An exposed phenylalanine stood out on the target, the oxygen regulatory protein NreC from Burkholderiaceae (the sequence may be one domain of it). A helical minibinder of 94 residues lay across this ring and its surroundings. All structures and binding effects described here were predicted by computer, and none was measured in a laboratory.

Target sequence: MTRVMIADDHAVVRDGLKHILEGAGKFDVVGEAADGAAIPLIVNDCAPNVLLLDLSMPGRSGLELIRLLRESHPALRILVLTMHSEEQYIVRAFQAGAAGYLTKESAADELVTAINHVAVGGTYVSQSIAGKLASSFLGNSDDVPHRRLSNRELEVYRRLVRGELLTTIADALCVSPKTVSTYKMRLMEKMQMPNEVQLVRYALRHHLFDDGDNL

Starting binder: DDAISDFLTKLMVILHALAFNSKNEEDVLKKAIGLPEKVLEKNKNESIKEIAQVFLDLFKAASKSSDKKKALKKIMDKLSKLAKKFAKEREKRQ

This is the structural model for those sequences.
Amino acid sequence: MTRVMIADDHAVVRDGLKHILEGAGKFDVVGEAADGAAIPLIVNDCAPNVLLLDLSMPGRSGLELIRLLRESHPALRILVLTMHSEEQYIVRAFQAGAAGYLTKESAADELVTAINHVAVGGTYVSQSIAGKLASSFLGNSDDVPHRRLSNRELEVYRRLVRGELLTTIADALCVSPKTVSTYKMRLMEKMQMPNEVQLVRYALRHHLFDDGDNL
Amino acid sequence: DDAISDFLTKLMVILHALAFNSKNEEDVLKKAIGLPEKVLEKNKNESIKEIAQVFLDLFKAASKSSDKKKALKKIMDKLSKLAKKFAKEREKRQ
């Protein structure tokens, strides 16, 4: 039985994923988390083989969490399951140590196959994601300014685009509002964008944080 | 730098996807050759083009090998090792 933990802040998503896994058999859902801060403790308690991780959960940054868990639990296979399909998120997830990357749209068709593949040490990515990465070779991704952002700066950027106030971001990241303001200043400098309106416009135009499918 | 790390990671992930979804190693190698060829044609970064040329030569040699499965596995292992090395170096800069 492959021991699976599900980390997503939406109960409907977790229930849907459990339904898919129950229907396939040979999986044991040993834990769930709705908050990124709780994940390391639950991983210790449940000892999963595979973690299904949403990158946009409240609490800790999903990318930083992958790195943390890779260091503390090197046998744990992390399968990212998220609405994010932007190239830099995919690349950074694998750089942090993810074993696979799957969009939530693909889960009904690909989840069981993906878990089975990563559980035996494989690397999994859906054909749609592989196609997106291959297309970037044609687009010359060297000129993409958001590549230069740190994972912290990228997380602050994502939260700014979602309309979160600096104090809300500070609480979520467990830092001071001054520290968030410093991250905002650094990301604006690296992006070469003088104001928040330009940051938001760029993110929407390039679908950087496509958490919503309508904007 | 970050561009090299991103390139190696993307190539690694795409190659794994090709290996998983393709009929056989010959089909994997045929498709894999196209990736560095496009990079050499269109990319402006000389360091990335040098790396692309190395992998292009490796894929072409593997496509002519008597044991394509073994040759492809060696390339995938080398690529995974390089991608991990450069990913660690990127982590240290952040």

The starting binder served as the first lead. Substitutions always refer to the binder, and the contact partners named for them belong to the target.

## Round 1: helix 1 and the tail

D2Q, H16T and Q94T came first. In helix 1, D2 grazed R147 and H16 rested on T123, while the terminal Q94 lay against S150.

The modelled interface deteriorated sharply. Q2 brushed Q95 and R147, and T16 still met T123, but T94 had no steady partner. Binder R90 settled against R92, L149 and S150 while losing its hydrogen bond to the R147 backbone, and binder D6 lost its Q88 hydrogen bond and R147 packing. The shorter threonines may have supported the pose less well, though no substitution was isolated.

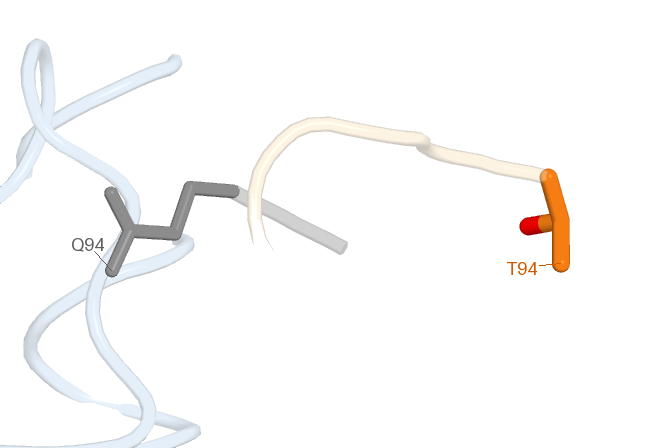
Q94T, with the old binder laid onto the new pose, in the close-up colours of gray for old side chains, orange for new and blue for target residues, none of which is near enough here. In every panel, a dashed line is a polar contact in that particular model; the text goes by what most predictions agree on, which may be fewer bonds.

## Round 2: helices 2 and 4

V39L enlarged a helix 2 residue touching F137, and A87V enlarged a helix 4 residue touching Q95.

Predicted affinity was lower, and both were dropped. Each kept its partner, while binder D6 lost its hydrogen bond to Q88. Extra bulk at either position may have crowded an already close fit.

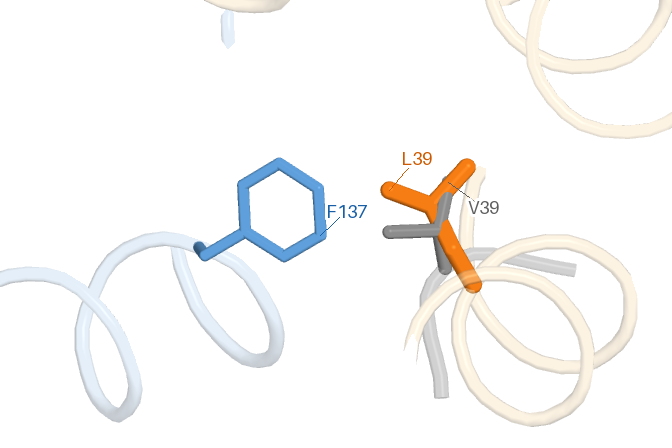
V39L beside target F137.

## Round 3: helix 2

P36L replaced a proline with no steady target contact, and V39A trimmed the valine lying on F137.

The pair was predicted to boost binding and became the current lead. A39 still packed against F137, L36 just reached it, and binder L35 gained contact with L138. A smaller residue at 39 may have let the helix sit closer, although removing a proline from the helix could also have helped.

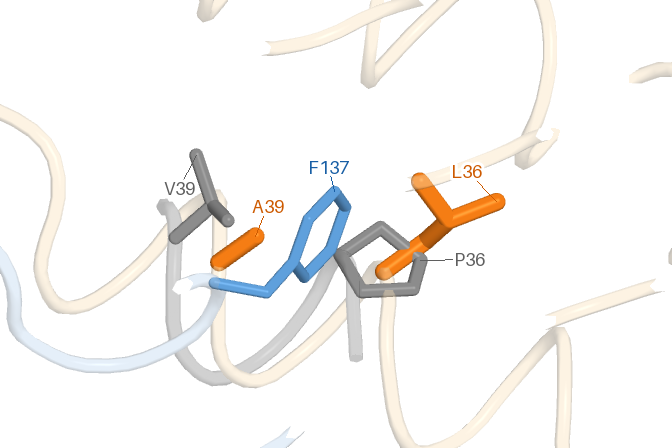
V39A and P36L near target F137.

## Round 4: helix 1 and the following loops

This round combined L11F, I14L and N43R. In helix 1, L11 touched F137, and I14 lay across L133, A134 and F137. N43, in the loop after helix 2, hardly reached D142.

The modelled interface improved, and all three were carried forward. F11 and L14 kept the same partners. R43 formed a salt bridge with D142 and a hydrogen bond to the F137 backbone, and the backbone of binder N45 bonded to D142, though binder T9 lost its bond to Q95. The long, positive arginine plausibly anchored the loop, and the aromatic F11 may have suited the target's ring.

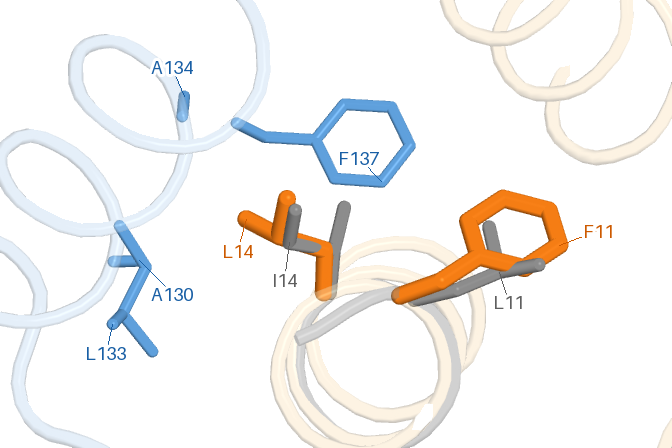
I14L and L11F with target A130, L133, A134 and F137.

## Round 5: both ends of helix 1

Next came D2H, A17Y and F20P. D2 leaned on R147, A17 skimmed V125 and A130, and F20 covered T113, H117 and Y124.

Predicted affinity was about the same, so the current lead stayed. H2 packed on R147 and R148 and bonded to the D142 backbone. Y17 spread over V125, Q127 and A130, whereas P20 kept only a faint touch on H117. The gains may have offset the loss of the ring at 20.

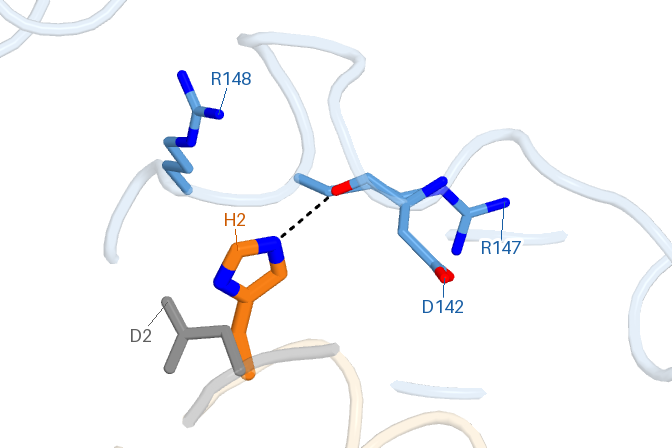
D2H with target D142, R147 and R148.

## Round 6: positions 13, 42 and 43

V13W altered a helix 1 residue seated among F94, V125 and L133. With it came K42Y, at a helix 2 lysine brushing L138 and N140, and R43S, at the arginine holding D142 and the F137 backbone.

The set was predicted to diminish binding greatly. W13 kept F94 and V125 but exchanged L133 for A99 and T123, and Y42 only grazed L138. S43 hydrogen-bonded to D142, but the salt bridge and the backbone bonds involving target F137 and binder N45 were gone. An oversized tryptophan, a loosened loop or both probably outweighed new hydrogen bonds to Q95 and Q127.

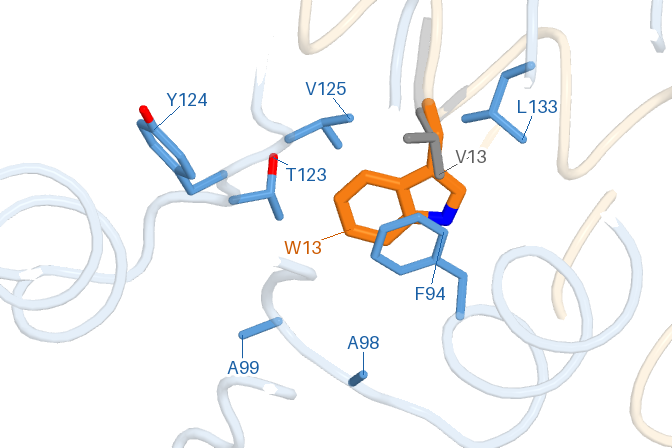
V13W among target residues including F94, A99, T123, V125 and L133.

## Round 7: helices 3 and 4

I48T changed a helix 3 residue that scarcely met D142. E91D shortened a helix 4 glutamate that formed salt bridges with R67 and R70 but also sat near the like-charged E71.

The modelled interface held level, and neither was kept. T48 remained marginal. D91 retained R67 and stayed near E71, while the R70 bridge and binder R90's bond to Q95 disappeared. Those links apparently contributed little.

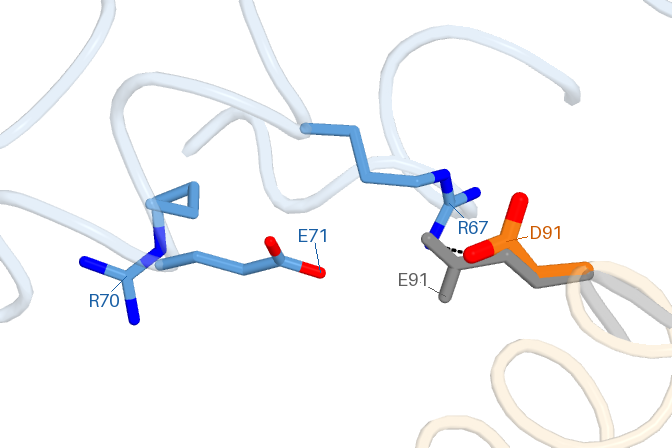
E91D with target R67, R70 and E71.

## Round 8: positions 7, 39 and 90

F7L and A39E changed residues that packed on F137 from helices 1 and 2. R90K changed a helix 4 arginine bonded to Q95 and the R147 backbone.

The modelled interface deteriorated. L7 still touched F137, but E39 barely met F137 and L138, and K90 kept the Q95 bond without the one to R147. Binder K10 and R43 lost their bonds to S136 and the F137 backbone. A larger, charged residue at 39 likely suited the hydrophobic patch poorly, though the smaller L7 or K90 may have shared the cost.

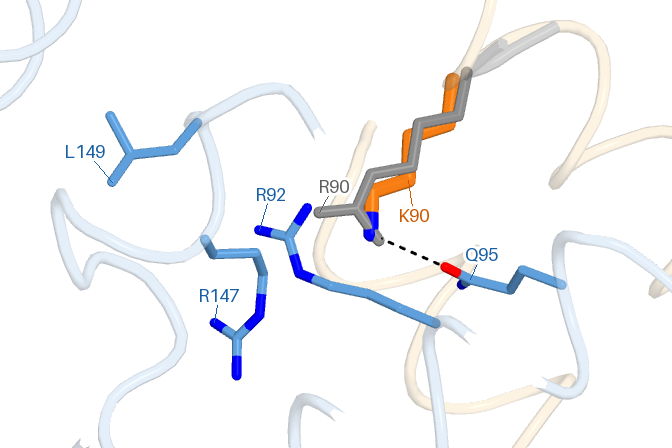
R90K with target R92, Q95, R147 and L149.

## Round 9: positions 2 and 35

D2L removed the acid resting on R147, and L35M swapped a helix 2 residue lying on F137.

There was no clear change in predicted affinity, and the current lead remained. Both replacements kept their partners, binder A3 joined the packing on R147, and binder R90 bonded to the L149 backbone. Position 2 seemed not to need its charge, and flexible methionine could apparently stand in for leucine.

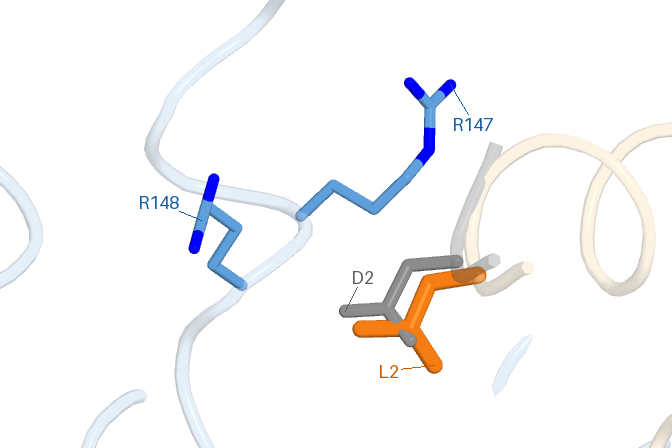
D2L beside target R147 and R148.

## Round 10: positions 42, 47 and 91

K42V, S47R and E91L were made together. K42 brushed L138 and N140, S47 in helix 3 had no steady partner, and E91 paired with R67 and R70 close to E71.

Predicted affinity was higher, and this design became the current lead. V42 packed on L138, while R47 found no steady contact. L91 gave up the salt bridges but still lay against R67. Leucine may have suited the hydrocarbon stem of that arginine while removing repulsion from E71, but the three effects were not separated.

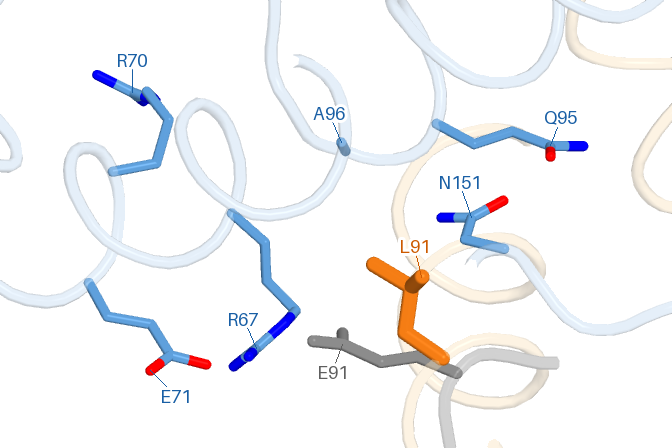
E91L with target residues including R67, R70 and E71.

## Round 11: the end of helix 2

V42Q replaced the valine on L138, and R43K replaced the arginine gripping D142 and the F137 backbone.

The pair was predicted to leave binding much as it was and was set aside. Q42 only skimmed L138 and N140. K43 preserved the salt bridge and bonded to the backbones of F137 and G139, suggesting that either long, positive side chain could serve.

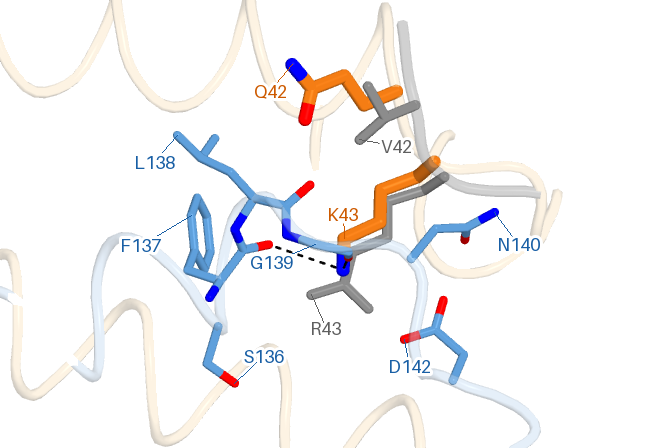
R43K and V42Q with target residues including F137, L138, G139 and D142.

## Round 12: positions 42 and 91

V42A shrank the residue against L138, and L91M changed the leucine against R67.

The modelled interface was essentially as good as before, and the current lead stood. A42 made only light contact with L138 and N140, while M91 packed on both R67 and Q95. Another uncharged, hydrophobic residue appeared to suffice at 91.

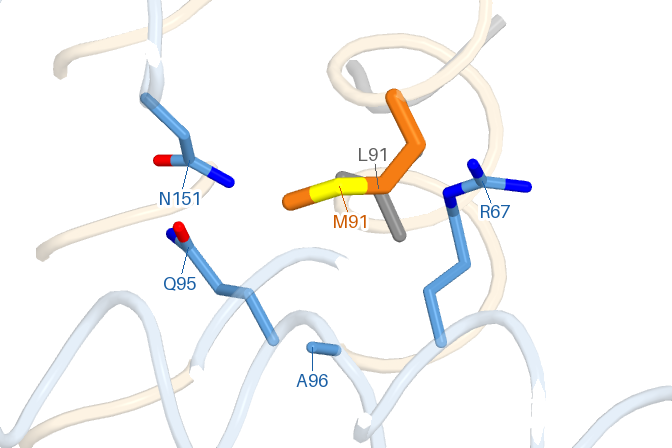
L91M with target R67, Q95, A96 and N151.

## Round 13: positions 9, 35 and 43

This round tried T9D, L35F and R43K. T9 in helix 1 rested on V91 and Q95, L35 on F137, and R43 held D142 and the F137 backbone.

Predicted affinity was far lower, and the binder could not be placed reliably, so no new contacts could be read. Because R43K had been tolerated in round 11, the likelier causes were a charge pressed against V91 or a bulky ring crowding F137.

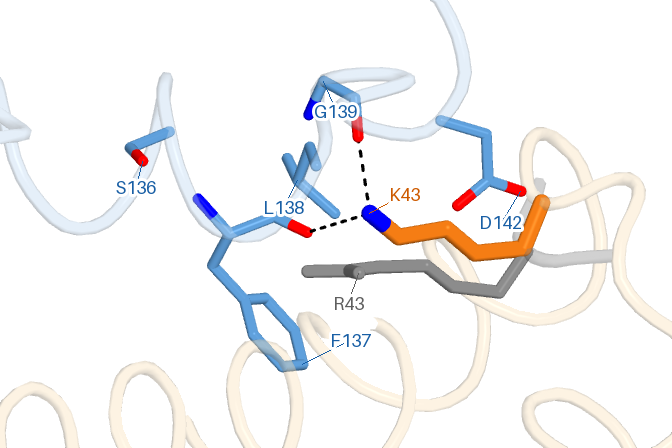
R43K with target S136, F137, L138, G139 and D142.

## Round 14: positions 42, 52 and 73

V42K restored the original lysine in place of the valine on L138. A52G in helix 3 and K73E in helix 4 altered residues without steady target contacts.

Predicted affinity barely moved, and none was adopted. K42 just reached N140, and the other two stayed off the interface. Packing at 42 thus looked dispensable, pointing to E91L or S47R as the likelier source of the gain in round 10.

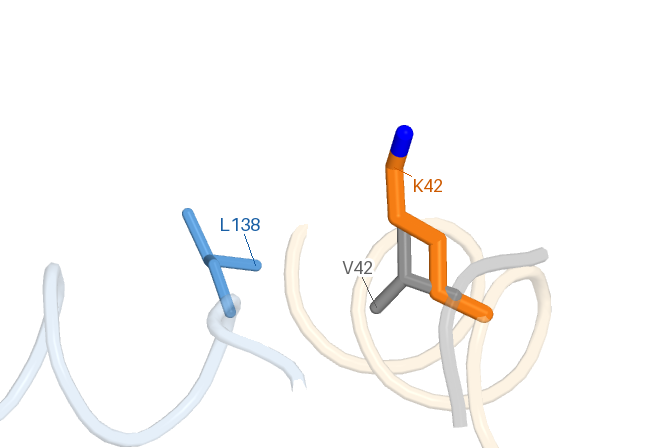
V42K near target L138.

## Round 15: three charged residues

D2A, K10M and R90M each removed a charge. D2 touched R147. K10 in helix 1 lay on V91 and F137, with a salt bridge to E87 and a hydrogen bond to S136. R90 bonded to Q95 and the R147 backbone.

The modelled interface neither improved nor deteriorated, leaving the current lead in place. A2 lost contact, M10 packed on V91, S136 and F137, and M90 on Q95. The lost polar links may have been balanced by relief of repulsion, since binder K10 had been near R147 and binder R90 near R92.

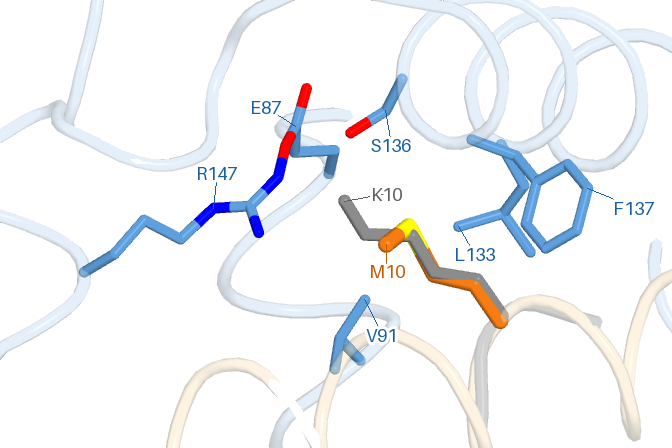
K10M with target E87, V91, L133, S136, F137 and R147.

## Round 16: positions 3, 20 and 43

A3P, F20Y and R43I were combined. A3, near the start of helix 1, grazed D142 and R147. F20 covered T113, H117 and Y124, and R43 held D142 and the F137 backbone.

These substitutions were predicted to diminish binding and were discarded. Y20 kept the same partners, but P3 and I43 had no steady ones. Binder D6 lost its salt bridge to R147, and binder K10 gained L133 but left F137. Losing the positive charge at 43 was a plausible cause, though the proline may also have disturbed helix 1.

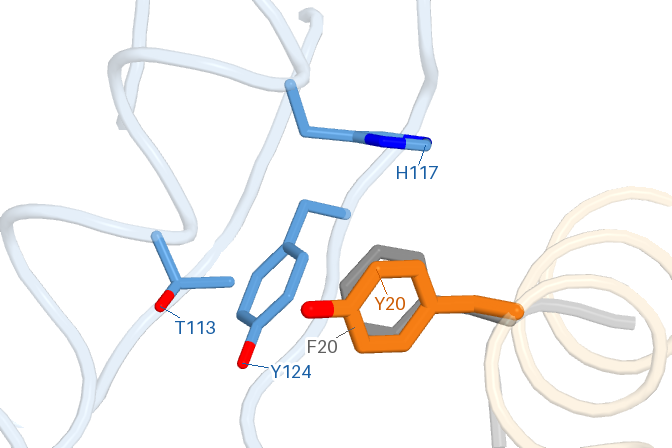
F20Y with target T113, H117 and Y124.

## The resulting design

The best design was the lead from round 10, carrying L11F, I14L, P36L, V39A, K42V, N43R, S47R and E91L. Its modelled interface was confident, and its predicted affinity was far higher than at the start.

Final binder: DDAISDFLTKFMVLLHALAFNSKNEEDVLKKAIGLLEKALEVRKNERIKEIAQVFLDLFKAASKSSDKKKALKKIMDKLSKLAKKFAKERLKRQ

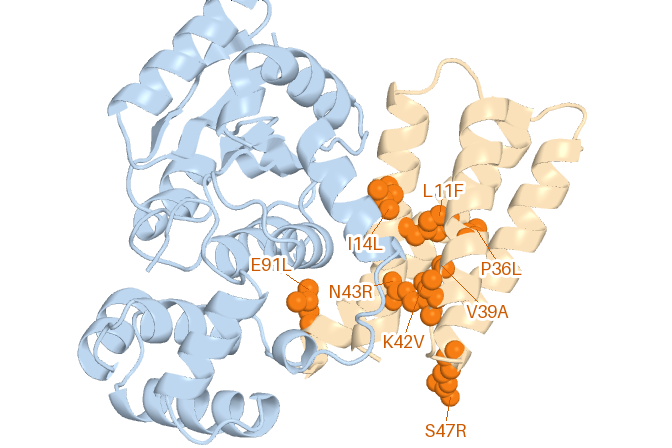
The whole final complex, with the target pale blue, the binder pale orange and the side chains that differ from the start as orange spheres.

## What the predictions favored

The predictions favored a snug hydrophobic cradle around target F137, built from binder F7, F11, L14, L35 and a small A39. Along helix 1, V13 sat among target F94, V125 and L133, T9 lay on V91 and Q95, and F20 covered the patch around Y124. At the edges, they favored arginine or lysine at binder 43 to reach target D142, and leucine or methionine at 91 against target R67. Binder D6 linked target Q95 and R147 but was never substituted. Positions 2 and 42 seemed permissive, and methionine was tolerated at 10 and 90.

Since substitutions always came in groups, the warnings remain inferences. The predictions argued against extra bulk at binder 13 or 87, a ring at 35, a larger or charged residue at 39, an acid at 9, loss of the positive charge at 43, and the combined threonines at 16 and 94.